User: How does this starting nanobody sit on its target, the uncharacterized Saccharomyces cerevisiae protein YOR238W?

Target: MDEKVELILVPCHSIWKSSSHPSDNSVNLGQLPEYWHLAPFQYEGNDHLAFIKHGLTAIKLLLQRFDTATVIFSGSQTKKEAGAISEAQSYYFLFEKLIRYVMSNDNIDVPNFDNELRLLLKEVKNLLSSQNVNVDELFYGGSITTEEFSLDSFDNLIYSIYRFEEVNKKFPQKITIIGFAFKMPRFISCHAKAIDYPQSNITYIGIDPKPANYNQTQLSKYYDDLVQMEDKNALSLFSSDWYATKDRLLTKKRSRNPFNRTAPYAQNIFCKENGKRIEGIEDDEEYFETKIKCKMPWSSPRQ

Nanobody: QLQLVESGGGLVQAGGSLRLSCTASGSDYAMGWFRQGPGKEREFVAYISWSGDRTYYADSVKGRFTISRDNAKNTLYLQMNSLKSEDTAVYYCAAARPFSKKVLDVWGKGTRVTVSS

The two are predicted to dock like this:
Amino acid sequence: MDEKVELILVPCHSIWKSSSHPSDNSVNLGQLPEYWHLAPFQYEGNDHLAFIKHGLTAIKLLLQRFDTATVIFSGSQTKKEAGAISEAQSYYFLFEKLIRYVMSNDNIDVPNFDNELRLLLKEVKNLLSSQNVNVDELFYGGSITTEEFSLDSFDNLIYSIYRFEEVNKKFPQKITIIGFAFKMPRFISCHAKAIDYPQSNITYIGIDPKPANYNQTQLSKYYDDLVQMEDKNALSLFSSDWYATKDRLLTKKRSRNPFNRTAPYAQNIFCKENGKRIEGIEDDEEYFETKIKCKMPWSSPRQ
Amino acid sequence: QLQLVESGGGLVQAGGSLRLSCTASGSDYAMGWFRQGPGKEREFVAYISWSGDRTYYADSVKGRFTISRDNAKNTLYLQMNSLKSEDTAVYYCAAARPFSKKVLDVWGKGTRVTVSS
Repeated sequence: MDEKVELILVPCHSIWKSSSHPSDNSVNLGQLPEYWHLAPFQYEGNDHLAFIKHGLTAIKLLLQRFDTATVIFSGSQTKKEAGAISEAQSYYFLFEKLIRYVMSNDNIDVPNFDNELRLLLKEVKNLLSSQNVNVDELFYGGSITTEEFSLDSFDNLIYSIYRFEEVNKKFPQKITIIGFAFKMPRFISCHAKAIDYPQSNITYIGIDPKPANYNQTQLSKYYDDLVQMEDKNALSLFSSDWYATKDRLLTKKRSRNPFNRTAPYAQNIFCKENGKRIEGIEDDEEYFETKIKCKMPWSSPRQ
Repeated sequence: QLQLVESGGGLVQAGGSLRLSCTASGSDYAMGWFRQGPGKEREFVAYISWSGDRTYYADSVKGRFTISRDNAKNTLYLQMNSLKSEDTAVYYCAAARPFSKKVLDVWGKGTRVTVSS
């Protein structure tokens, strides 16, 4: 009866610095931007709080669907200055620490968490308590795992599908992606379509960054710029390079692999021998029609 | 490739002012300043959006430092007022493409600021 059918996918966006310790004797739970390897724009958005909201939302959904879902954190060893630790593994460590913290403490009012995150954390604590959850079973029993080879959002989807099959011996019948709301079109309208994943079986839960102390005009402009940059630098590129095998997207992907990781998913048709990825697909529509459509294990030939 | 060149560092008395510049060889980057004091980790100072209309500051410099950019000259500035001895550091200009997962895509070589009391 415990048959895993749902992939809860969390694309990762940074690496948590587990060794960073505050001078004021507080505990590092990822609540400060300096506990992460952030790009400059991620400071403006308090993106690190969104990362925590994404993971806690995934764990909340898992607690509600424990018998049928698997959470996968997805992201590779993308930061040279962080060393040989992946984004996914750093999320796994952080969320285990955070869940053990809330189970060990009556007061879970974490400094620098915003109101939304504080409420989400309390909601997760209540689920853990009311269901009498064993935290060791939650993290070590196979319900939460990592995918550590993804270098872009296309990889996040396709590699996590194969990772789910590796763990559960079957492909997911349903996918829930938890990420930034402004990135939803690239996952749903580009990636899922490009791999022939049934649209009725994939859901996206979006949680955007939230700059602090902006008035409404500044907030509006911030989100407009996010959408504009998403369109210019990702969505429009994936619309003409479905599998990220061409110039601009391939260059970005290569720059995210300072430790030369090679994915182990040999059954993945987008990888060559030894897990090296396919490059230079000339005609994406032809490739889809001849190699992908109705030919993937998850395709719906009769639906 | 993008190149960043900082200038404007030097020795200044506490309470004084200094203006740092960073010239970029290209456009369409979000840009910022970081600094590294003696024996300390590199820390965030200030950020300006690629359009130039939004700025963000570390609490330690808020109200004293002003980041700005001149997109016609591809130049980033940091106006530092009311300088304190704890502002002594090597200041680095940094740039990132939007949606890059790198901490920073490109760093400058840095410019030293020394604040004497």

Advisor: All structures and outcomes here are predicted, not measured. Numbering is sequential along each chain, not by an antibody scheme.

Binder F34, F44, Y47 and Y56 cover target P40, F41, Y43 and E44. Binder R54 forms salt bridges with target E44 and D225, and binder D28 with target K232. In the binder's third variable loop, F99 lies against target F182 and M229.

User: What does F to I at position 99 do?

Advisor: Predicted binding is unchanged, so the start remains the baseline, the best design so far. Both side chains touch target F182, M229 and E230, suggesting the ring is dispensable.

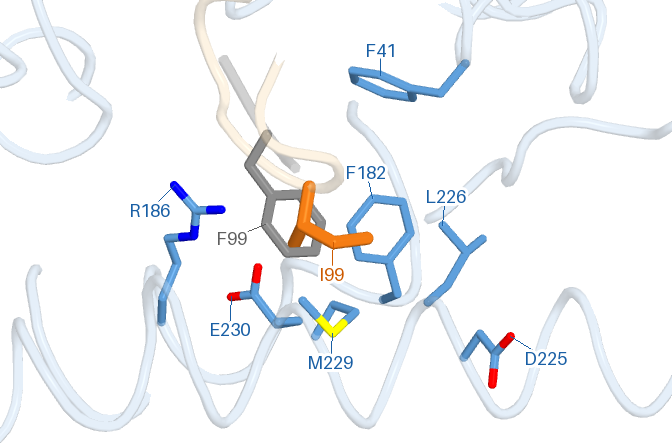
F to I at position 99 near target F182 and M229, with the old side chain gray, the new orange and target residues blue. In every panel, a dashed line is a polar contact in that particular model; only those that persist from model to model count as bonds in the text.

User: And S to E at position 100?

Advisor: It is predicted to be neutral and is dropped. Serine makes little contact, whereas glutamate pairs with target R248 and K252. However, the binder shifts and its F99 leaves target M229, perhaps offsetting that gain.

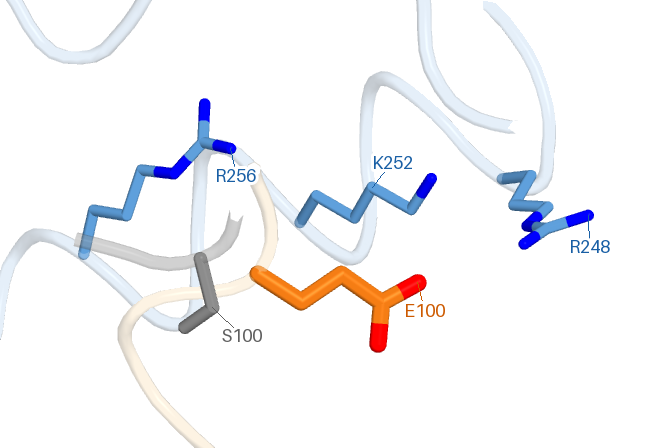
S to E at position 100, with target R248, K252 and R256.

User: What about K to D at position 101?

Advisor: This mutation is computed to be favorable and joins the baseline. Lysine's bonds to target C12, K79 and E87 give way to salt bridges with target K183 and R186, a basic pair that probably suits an acid.

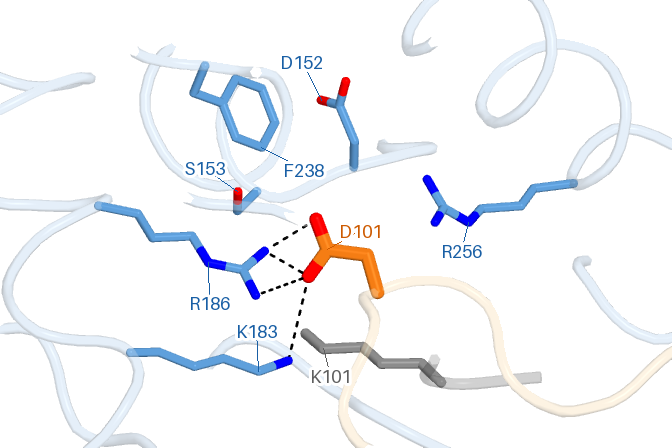
K to D at position 101 near target K183 and R186, with the old binder overlaid on the new pose.

User: K to A at position 102?

Advisor: Predicted binding is improved, and alanine is kept. Lysine rests against target R256, which alanine only grazes. Removing a positive charge beside arginine may relieve repulsion.

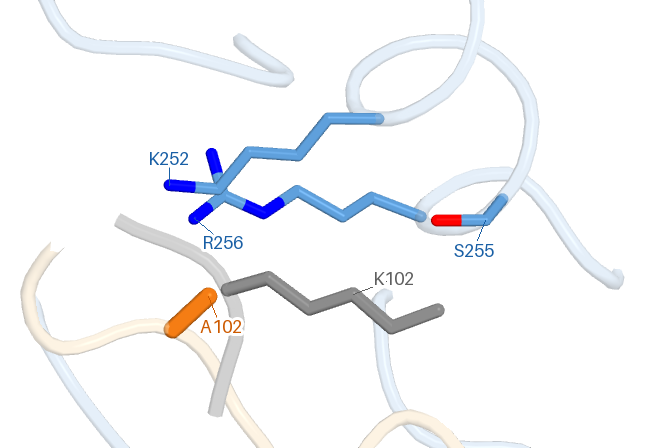
K to A at position 102, with target K252, S255 and R256.

User: Suppose a round combines F to Y at position 99 with V to D at position 103?

Advisor: The pair is predicted to be neutral, so the baseline holds. Binder F99 has no consistent partner in this baseline, while tyrosine reaches target F41 and F182 and hydrogen-bonds to target D47. Position 103 trades target K79 for a salt bridge with target R248. The pose moves and binder D101 loses its bridge to target K183, possibly cancelling the gains.

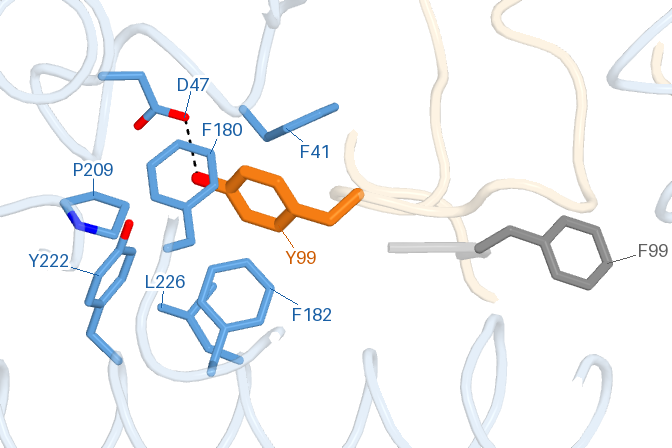
F to Y at position 99 near target F41, D47 and F182, with the old binder overlaid on the new pose.

User: How about P to H at position 98 with F to H at position 99?

Advisor: Predicted binding is unchanged, and neither is kept. Binder H98 hydrogen-bonds to target N233, as proline's backbone does, and H99 gains a bond to target D47. Again the binder shifts, breaking the bridge from its D101 to target K183.

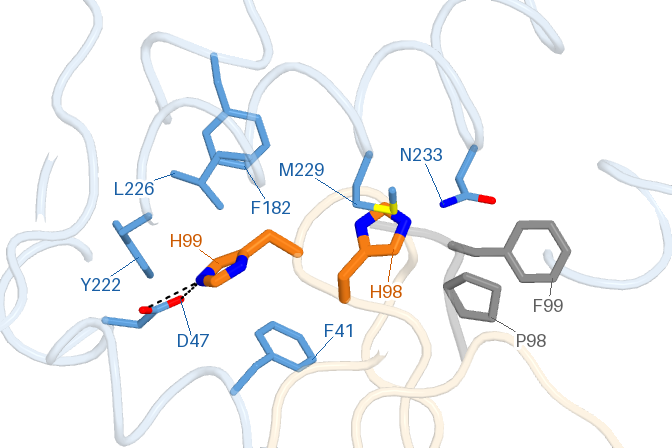
P to H at position 98 and F to H at position 99 near target D47 and N233, with the old binder overlaid on the new pose.

User: And G to V at position 32 with L to F at position 104?

Advisor: Together they are computed to be strongly unfavorable and are discarded. Valine presses on target P40, which glycine hardly reaches, while phenylalanine keeps leucine's contact with target P40 but loses A39. The pose changes, separating binder F34 from target P40 and binder Y47 from target F41. Crowding is plausible, though neither mutation can be blamed alone.

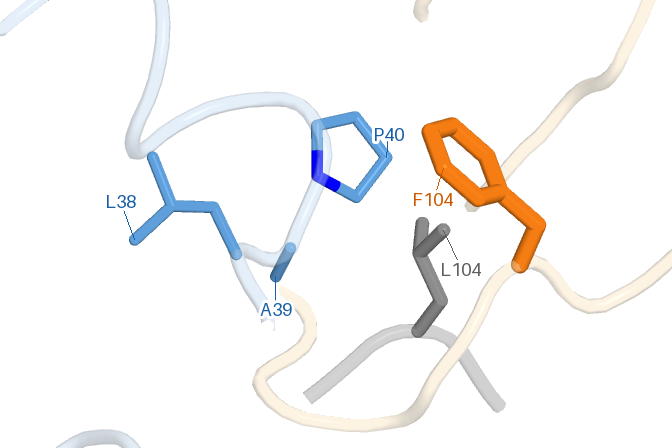
L to F at position 104, with target L38, A39 and P40.

User: What follows from W to N at position 50 with F to A at position 99?

Advisor: The combination is predicted to be beneficial and becomes the baseline. Position 50 scarcely meets the target either way. Unlike the unanchored phenylalanine, alanine settles against target M229 and E230, its backbone bonding to target R186. Smaller residues may seat the loop better, but their contributions cannot be separated.

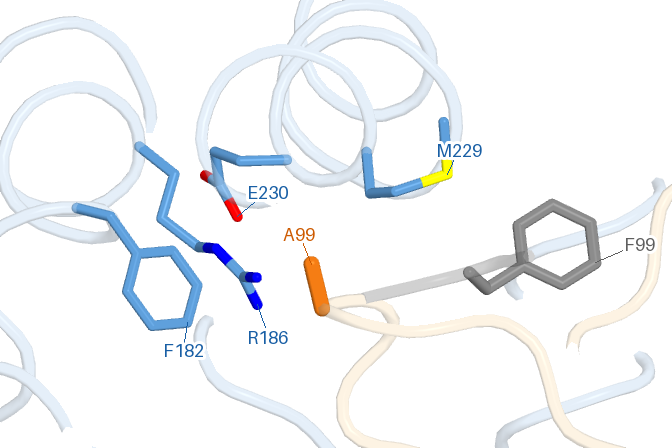
F to A at position 99 near target R186, M229 and E230, with the old binder overlaid on the new pose.

User: L to I at position 104?

Advisor: This round is computed to be neutral, so leucine stays. Both isomers offer similar hydrophobic bulk to target A39 and P40.

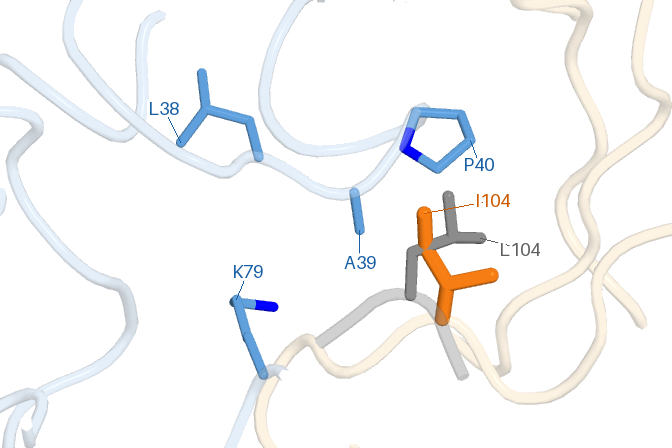
L to I at position 104, with target A39 and P40.

User: What does R to W at position 97 do?

Advisor: It leaves predicted binding unchanged and is set aside. Arginine touches target N233 and the like-charged R248, while tryptophan touches target N233 and K252. Any electrostatic relief may be offset by losses elsewhere, including binder S100's hydrogen bond to target K252.

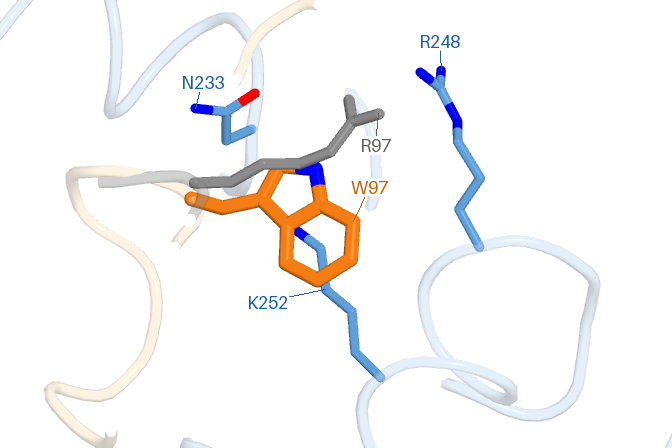
R to W at position 97, with target N233, R248 and K252.

User: And R to Q at position 97?

Advisor: Predicted binding is slightly improved, and glutamine carries forward. It stays against target N233, removes the positive charge near target R248 and hydrogen-bonds to target K252. Since tryptophan also removes that charge, the small gain may reflect the added bond and undisturbed neighbors.

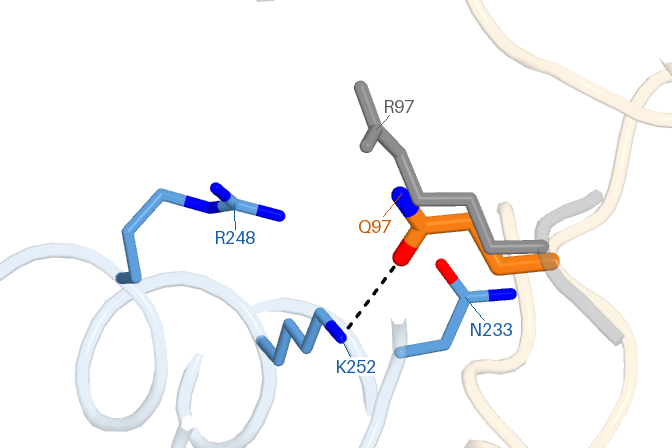
R to Q at position 97, with target N233, R248 and K252.

User: D to Q at position 28?

Advisor: This is predicted to be deleterious, so aspartate stays. Glutamine still touches target K232 but cannot form the salt bridge, which likely explains the drop.

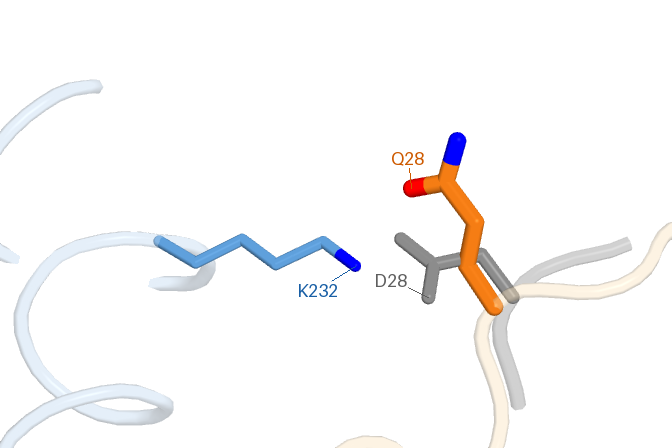
D to Q at position 28, with target K232.

User: How does Y to N at position 56 fare?

Advisor: Predicted binding is reduced, and tyrosine is retained. Its ring spans target Y43 and E44, whereas asparagine reaches only E44, suggesting that the aromatic contact matters.

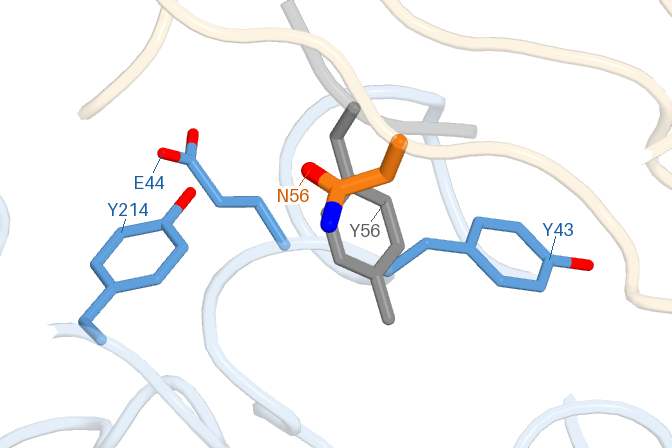
Y to N at position 56, with target Y43, E44 and Y214.

User: What about A to Q at position 102?

Advisor: The mutation is computed to be neutral, and the baseline stands. Glutamine hydrogen-bonds to target R256, which alanine merely brushes. Avoiding lysine's charge here seems to matter more than adding contact.

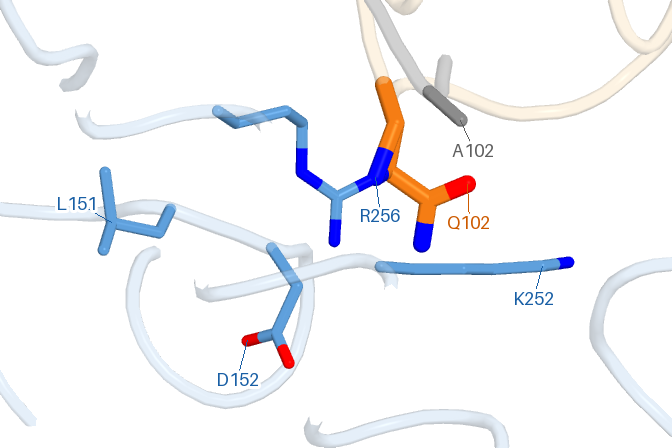
A to Q at position 102, with target K252 and R256.

User: Which variant ranks highest overall, and what does this target want?

Advisor: The best carries W to N at position 50, R to Q at position 97, F to A at position 99, K to D at position 101 and K to A at position 102. Its predicted binding is greatly improved over the start, with a confidently modelled interface.

Sequence: QLQLVESGGGLVQAGGSLRLSCTASGSDYAMGWFRQGPGKEREFVAYISNSGDRTYYADSVKGRFTISRDNAKNTLYLQMNSLKSEDTAVYYCAAAQPASDAVLDVWGKGTRVTVSS

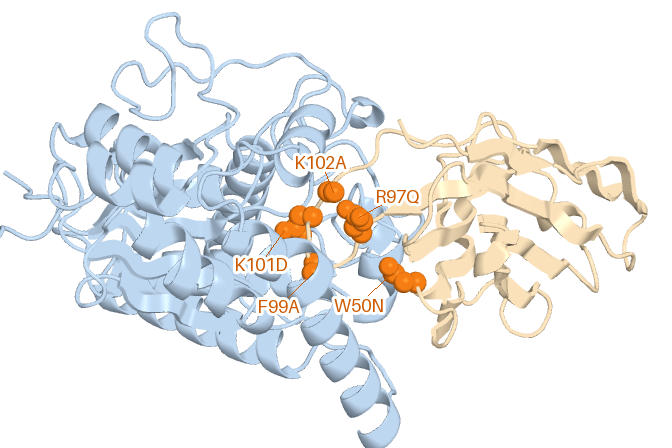
The final complex, with the target pale blue, the binder pale orange and side chains differing from the start as orange spheres.

The predictions favor acids at binder positions 28 and 101, facing target K232 and K183, and an aromatic ring at 56 against target Y43. Binder F34, F44 and Y47 complete the aromatic patch, and R54 bridges target E44 and D225, though no round tests those four.

In the binder's loop, they favor an uncharged polar residue at 97, an uncharged one at 102, and alanine at 99 when paired with asparagine at 50. They argue against positive charges facing target R248 and R256, and against enlarging binder positions 32 and 104 together beside target P40.